# Fitting a minibinder to a HicB family protein

A tyrosine projects from a helix of the target, a HicB family protein from Bacillota, and meets two helices of a 93-residue minibinder. Beside it lie the target's strands and an acidic loop.

Target sequence: MISSLMEYNGYHAKVEFDQEDQIFIGLVLGINDSLNFHGESVKELTQSMHDCIDNYFDYCKKIGKEPERDFHKA

Starting binder: SLEKYVKMFANQFLYIAYLAKKYGLSKEEVEKLVEIQVEKVGLAFGMTEKLFKETKEDLKRKIVEKILTGTPKEVFKAAMVLLTPLREKALNQ

Predicted starting complex, target first:
Amino acid sequence: MISSLMEYNGYHAKVEFDQEDQIFIGLVLGINDSLNFHGESVKELTQSMHDCIDNYFDYCKKIGKEPERDFHKA
Amino acid sequence: SLEKYVKMFANQFLYIAYLAKKYGLSKEEVEKLVEIQVEKVGLAFGMTEKLFKETKEDLKRKIVEKILTGTPKEVFKAAMVLLTPLREKALNQ
């Protein structure tokens, strides 16, 4: 079991917990672009990941950039 | 939604705040990281050169000050407050 990884739409993210702020912080792995999200619960974190990645695709389309994909799965 | 790009960048500023706390980043290091994201904000919001020049330094200064004085959650909230009216201004330029 890989306990640190979330998956959505072909992306994987690691999750860290900030004890002082009591938040989960997610970082999408395997790409050069910096994609981050956060949440105070697993449910909120999951939704934030989905929103983060969906918004990344919209952003890339707006500026004419090809969305990056996870290098480890190449 | 109206907030999608705003939230995207607010999360980036939250992450810079997290790194700054975790690794003890200097003001100068924080400024460099914030500047990179502020330039991306201008591009993502479709700002004209004039609007971007009028807003970039104030936005950078306020975000950097909040990163240096607040928690990552507080930075996220401040970024949402700062970026939302800027998004609206860019739509009306």

Structures and outcomes alike are computed, so every change in binding described here is a prediction and none is a measurement. Each round makes swaps in the binder and compares the result with the parent, the best design so far.

## The strands and acidic loop

Round 1 tries Tyr18Gln + Lys73Asn. The tyrosine hydrogen-bonds to target Glu16 and touches Asp18 and Ile25; the lysine touches target Asp21 and Ile23 and pairs with Glu40. The variant scores below the parent. Glutamine keeps the hydrogen bond with less packing, and asparagine drops the salt bridge, but neither change is established as the cause.

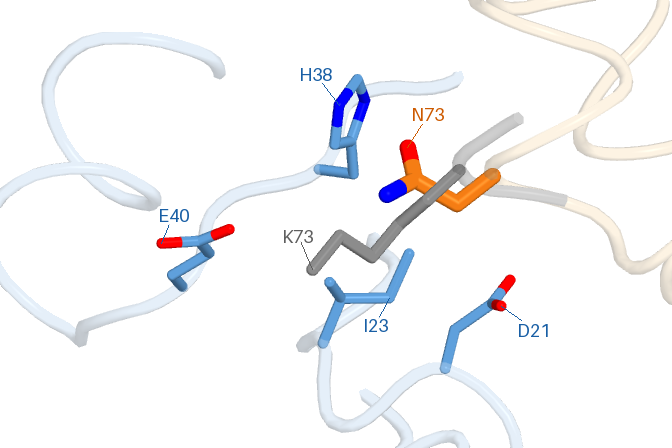
Lys73Asn is shown with target Asp21, Ile23 and Glu40, the old side chain in gray, the new in orange and the target residues in blue. These views use one predicted model apiece and draw its polar contacts as dashes; the description keeps to bonds found in a majority of the models.

Round 2 is Asn11Trp + Lys21Arg. The asparagine touches target Asn36 and hydrogen-bonds to His38, while the lysine pairs with target Asp18 and Glu20. A predicted loss follows. Tryptophan keeps the His38 bond and reaches target Phe37, Ser48, Asp51 and Cys52; arginine holds only Glu20. Crowding or the missing salt bridge may outweigh the added contact.

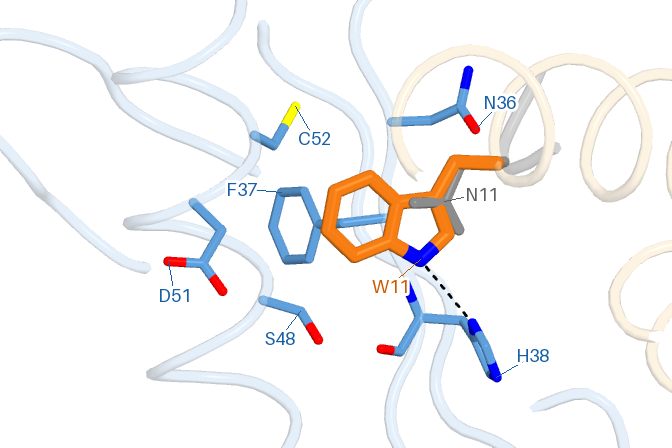
Asn11Trp is shown with target Asn36, Phe37, His38 and Cys52.

Round 3, Leu43Tyr + Lys73Trp, replaces a leucine resting on target Ile63 and the lysine paired with target Glu40. It underperforms in silico. Tyrosine finds no new partner, and tryptophan trades target Ile23 and Glu40 for His38, so the extra bulk seems poorly used.

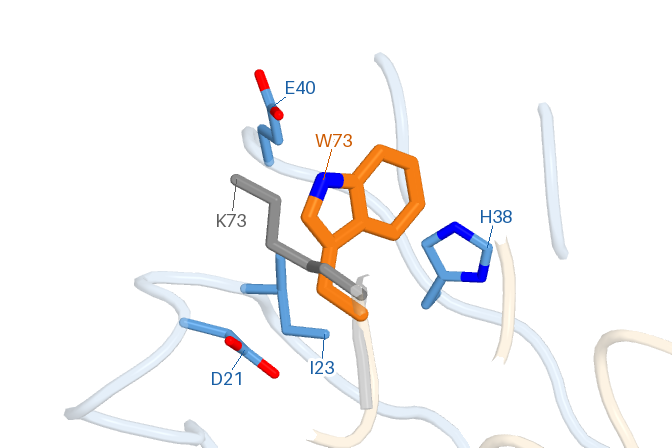
Lys73Trp is shown with target Asp21, Ile23, His38 and Glu40.

Round 4, Asn11Thr + Gln12Ser, alters residues that hydrogen-bond to target His38 and Ser34, respectively. It scores about level with the parent. Both bonds vanish: threonine lies against target Asn36, Phe37 and His38, and serine only grazes Asn36. These bonds may be worth little, since water can replace exposed polar partners.

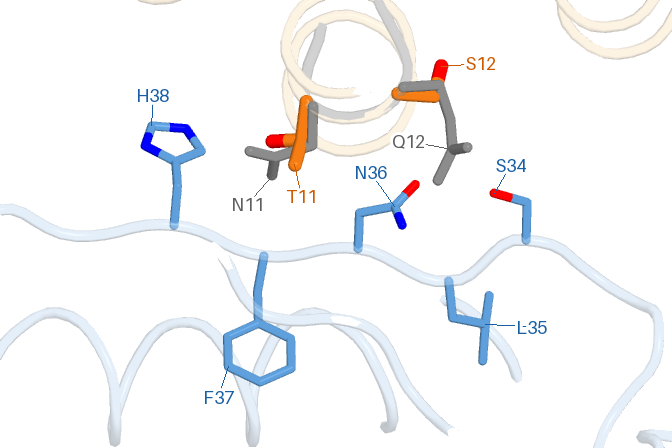
Asn11Thr + Gln12Ser is shown with target Ser34 through His38.

Round 5 combines Met8Leu + Lys73Ile, where methionine touches target Tyr59 and lysine pairs with target Glu40. The prediction is essentially unchanged. Leucine still meets Tyr59, and isoleucine keeps target Asp21 and Ile23. The Glu40 salt bridge therefore looks dispensable, unless the leucine masks its loss.

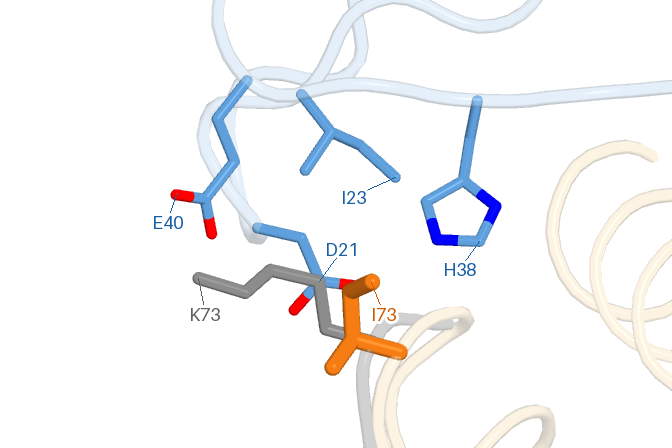
Lys73Ile is shown with target Asp21, Ile23 and Glu40.

## The target helix and neighboring strands

Round 6 makes Lys4Thr + Met8Phe + Ala44Lys + Lys73His. Binder Lys4 engages target Asn55 and Asp58, the methionine and alanine touch target Tyr59, and binder Lys73 pairs with target Glu40. The predicted loss is large. Both salt bridges disappear, phenylalanine reaches only target Leu35, and the new lysine hydrogen-bonds to Tyr59. Binder Tyr5 also leaves Asp58, suggesting that the first helix has loosened, though no single swap can be blamed.

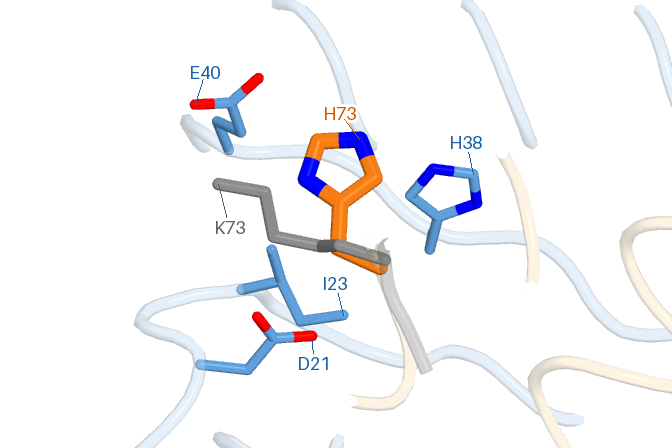
Lys73His is shown with target Asp21, Ile23 and Glu40.

Round 7, Leu43Phe + Phe76Ile, changes the residues lying against target Ile63 and His38. It scores below the parent. Both replacements keep those partners, but binder Tyr5 loses target Asp58, perhaps because the altered shapes shift the binder's seating.

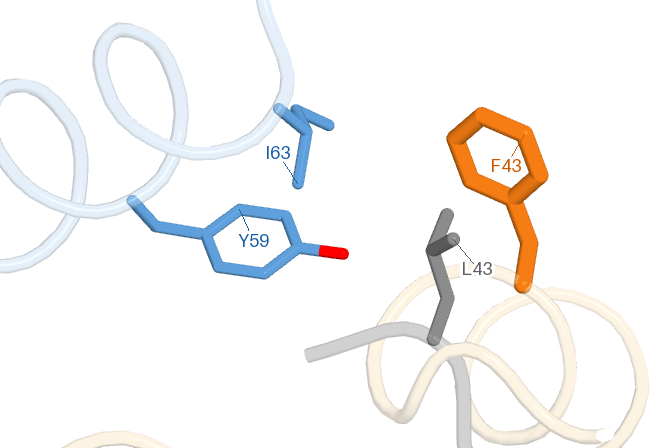
Leu43Phe is shown with target Tyr59 and Ile63.

Round 8 is Tyr15Thr + Ala44Gln. The tyrosine covers target Ile25, Leu27 and Asn36, and the alanine touches target Tyr59. The pair underperforms in silico. Threonine falls short of Ile25; glutamine stays on Tyr59, but binder Lys4 and Tyr5 lose hydrogen bonds to the target helix. Reduced hydrophobic cover and crowding are both plausible causes.

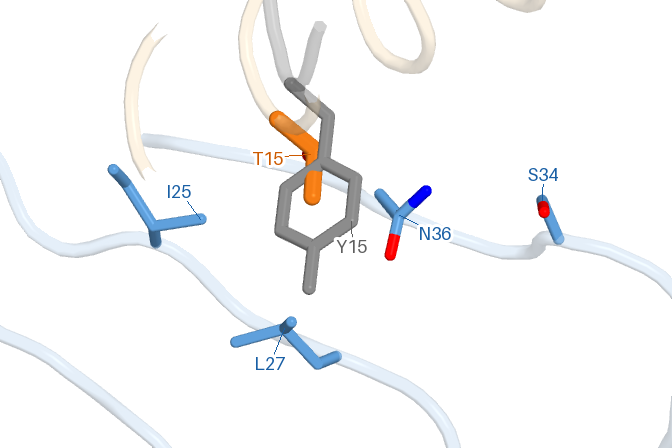
Tyr15Thr is shown with target Ile25, Leu27 and Asn36.

Round 9 tries Tyr5Trp + Lys40Phe. The tyrosine bonds to the backbone of target Asp58 and lies against Asp58, Tyr59 and Lys62; the lysine just brushes Tyr59. The variant scores far below the parent. Tryptophan loses Asp58 entirely, phenylalanine gains nothing, and binder Lys21 loses target Asp18. The larger indole ring may fit this groove poorly.

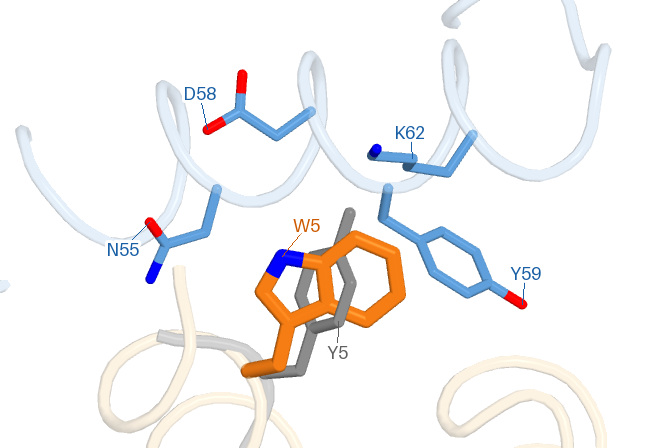
Tyr5Trp is shown with target Asp58, Tyr59 and Lys62.

Round 10 is Met8Phe + Thr55Val. The methionine touches target Tyr59, while the threonine, in the binder's third helix, has no lasting target contact. The predicted gain is large, and this becomes the parent. Phenylalanine now nestles among target Leu35, Cys52, Asn55 and Tyr56, and binder Gln12 shifts its hydrogen bonding from target Ser34 to Asn36. Burying the ring between strand and helix probably helps. Yet the same swap reaches only Leu35 in round 6, so context matters, and valine may contribute without touching the target.

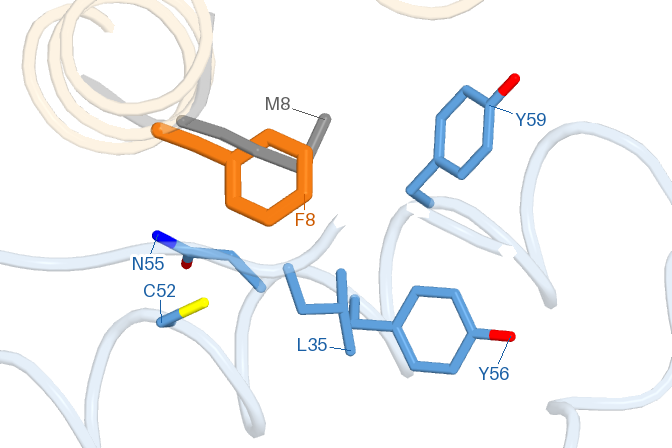
Met8Phe is shown with target Leu35, Cys52, Asn55, Tyr56 and Tyr59.

## The charged rim

Round 11 makes Gln12Arg + Leu14Met + Gly46Asp + Thr71Ser. On the target, glutamine bonds to Asn36, leucine covers Ile25 and His38, glycine skims Lys62, and threonine meets Glu20 and Asp21. The result is a near tie. Arginine pairs with target Asp33, aspartate pairs with Lys62 and methionine adds target Ile23, but the Asn36 bonds and Glu20 contact go. Gains and losses may cancel.

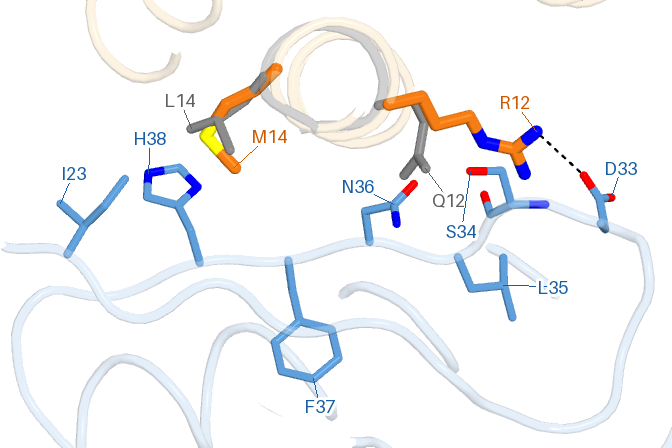
Gln12Arg + Leu14Met is shown with target Ile23, Asp33, Ser34, Asn36 and His38.

Round 12 is Lys40Gln + Leu43Met. In this parent the lysine pairs with target Asp33 and leans on Tyr59, while the leucine only grazes the target helix. A large predicted loss results. Neither replacement makes firm contact, and binder Lys4 and Tyr5 lose their bonds to target Asp58. The lysine may help brace this region.

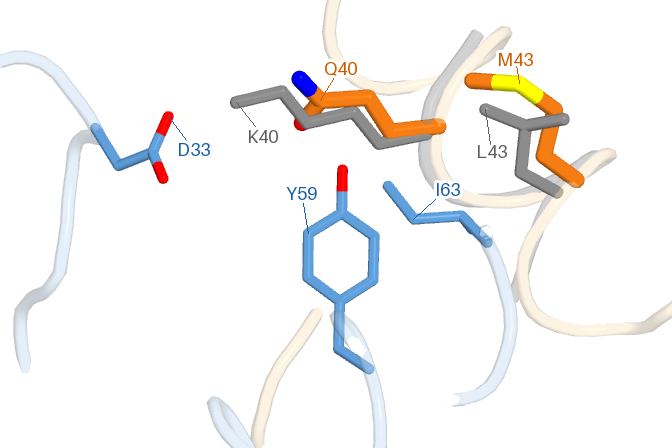
Lys40Gln + Leu43Met is shown with target Asp33, Tyr59 and Ile63.

Round 13, Leu2Asp + Leu33Lys, replaces two leucines that lack a consistent target partner. It outperforms the parent in silico and is carried forward. Aspartate forms a salt bridge with target Lys62, while the lysine stays clear of the interface. The new charge pair is a likely contributor, though a more polar binder surface could also help.

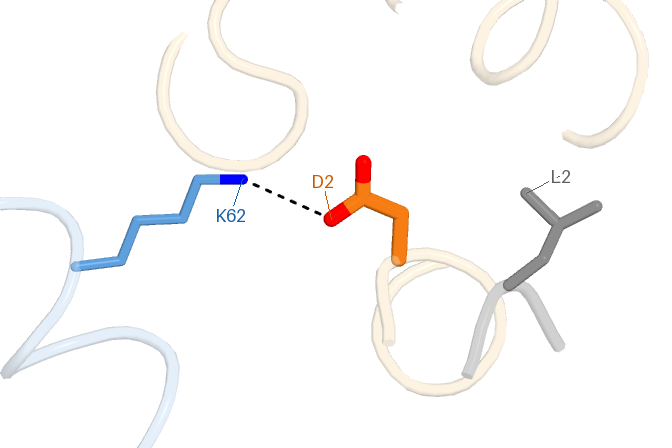
Leu2Asp is shown with target Lys62.

## The two ends of the interface

Round 14 tries Tyr18His + Thr84Ser. The tyrosine contacts target Glu16, Asp18 and Ile25; the threonine is off the interface. The variant scores about even. Histidine keeps the Glu16 hydrogen bond and Ile25 contact, which apparently suffice. Glutamine keeps these too, so lost packing here does not readily explain round 1.

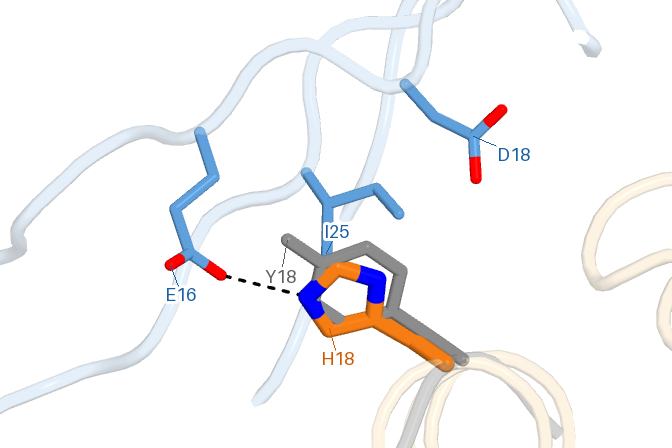
Tyr18His is shown with target Glu16, Asp18 and Ile25.

Round 15 is Tyr5His + Thr71Lys. The tyrosine spans target Asp58, Tyr59 and Lys62, and the threonine hydrogen-bonds to target Asp21. This brings a predicted loss. Histidine hardly reaches the target helix, and lysine touches the loop without that bond, so both ends probably loosen.

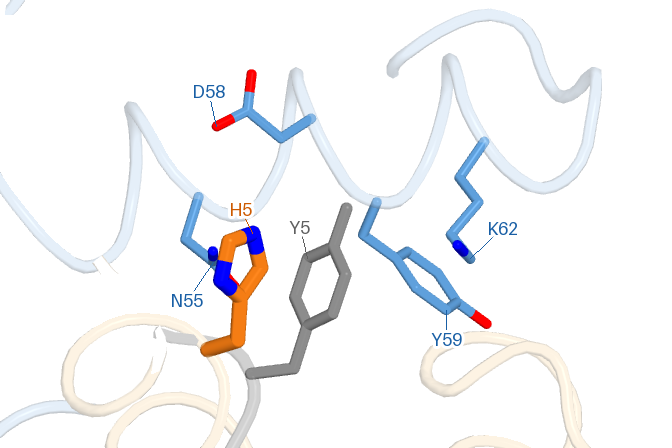
Tyr5His is shown with target Asn55, Asp58, Tyr59 and Lys62.

Round 16, Lys4Arg + Lys40Tyr, replaces the lysines paired with target Asp58 and Asp33. It scores below the parent. Arginine preserves most of the old contacts, whereas tyrosine loses Asp33 and scarcely meets target Tyr59, making position 40 the likelier cause.

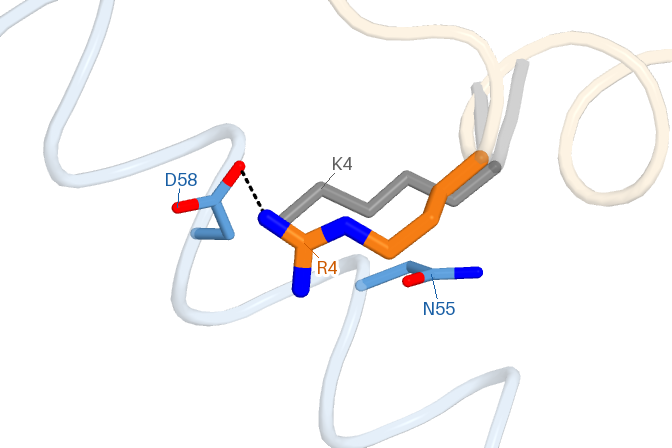
Lys4Arg is shown with target Asn55 and Asp58.

Round 17 makes Tyr5Phe + Tyr18His + Pro72Asn + Pro85Ala. The tyrosines hydrogen-bond to target Asp58 and Glu16; binder Pro72 brushes target Asp18 and Asp21, and binder Pro85 has no regular partner. The variant scores above the parent and replaces it. Phenylalanine stays against target Asp58 and Tyr59 without a hydroxyl, and histidine holds Glu16. Asparagine bonds to Asp18 and, through its backbone, to Asp21. Proline cannot donate such bonds, which may explain the gain, although the swap is not tested alone.

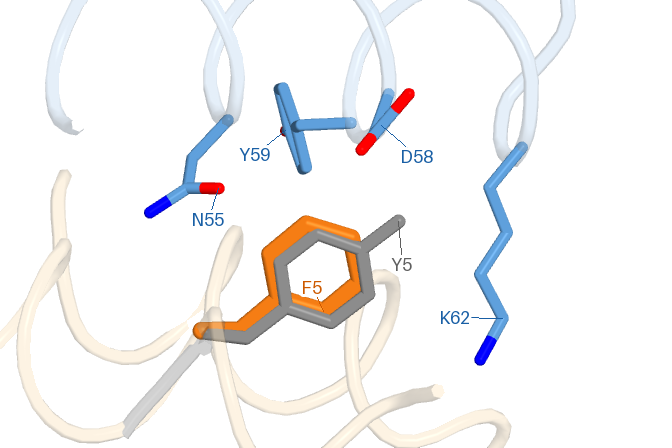
Tyr5Phe is shown with target Asp58, Tyr59 and Lys62.

Round 18 is His18Asn + Lys40Leu + Asn72His + Phe76Tyr. On the target, the histidine meets Glu16 and Ile25, the lysine Tyr59, the asparagine Asp18 and Asp21, and the phenylalanine His38. The variant underperforms by a wide margin in silico. All four replacements keep those partners, so local contacts do not explain it. An indirect effect is possible, since binder Phe8 loses target Cys52 and Asn55.

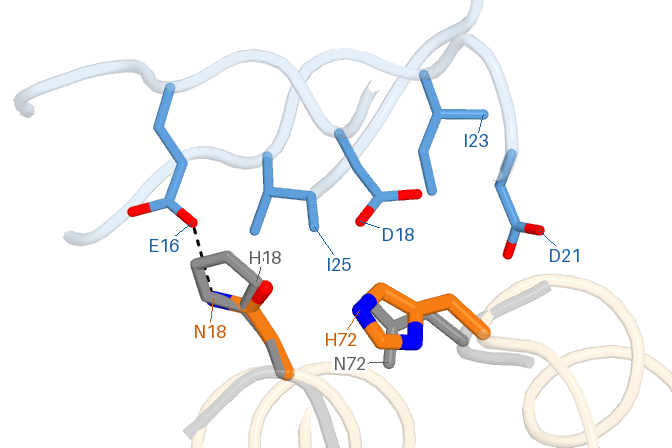
Asn72His + His18Asn is shown with target Glu16, Asp18, Asp21 and Ile25.

## The whole interface

The best design is that of round 17, which scores far above the start. It carries Met8Phe + Thr55Val, Leu2Asp + Leu33Lys, and Tyr5Phe + Tyr18His + Pro72Asn + Pro85Ala.

Final binder: SDEKFVKFFANQFLYIAHLAKKYGLSKEEVEKKVEIQVEKVGLAFGMTEKLFKEVKEDLKRKIVEKILTGTNKEVFKAAMVLLTALREKALNQ

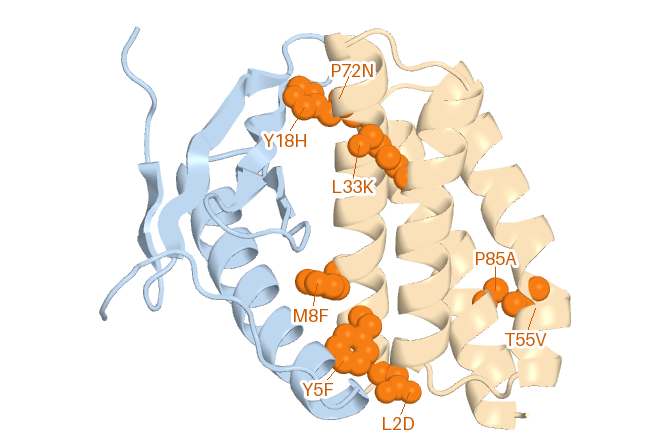
The final complex is shown with the target pale blue, the binder pale orange and side chains that differ from the start as orange spheres.

The predictions favor a binder whose first helix carries most of the interface. Position 8 suits a phenylalanine buried among target Leu35, Cys52, Asn55 and Tyr56, and position 5 a phenylalanine or tyrosine against target Asp58 and Tyr59. Binder Leu14 and Tyr15 supply hydrophobic cover for the strands, while tyrosine or histidine at 18 bonds to target Glu16.

Around this core, the favored designs use complementary polar groups: binder Asp2 facing target Lys62, binder Lys4 facing target Asp58, and hydrogen-bond donors at 71 to 73 for the acidic loop. Binder Lys40, beside target Tyr59 and Asp33, is best retained, since every round replacing it brings a predicted loss. With the caution that swaps always come in groups, the predictions also disfavor tryptophan or histidine at binder position 5, tryptophan at 11, a short side chain at 15, aromatic rings at 43 and long side chains at 44.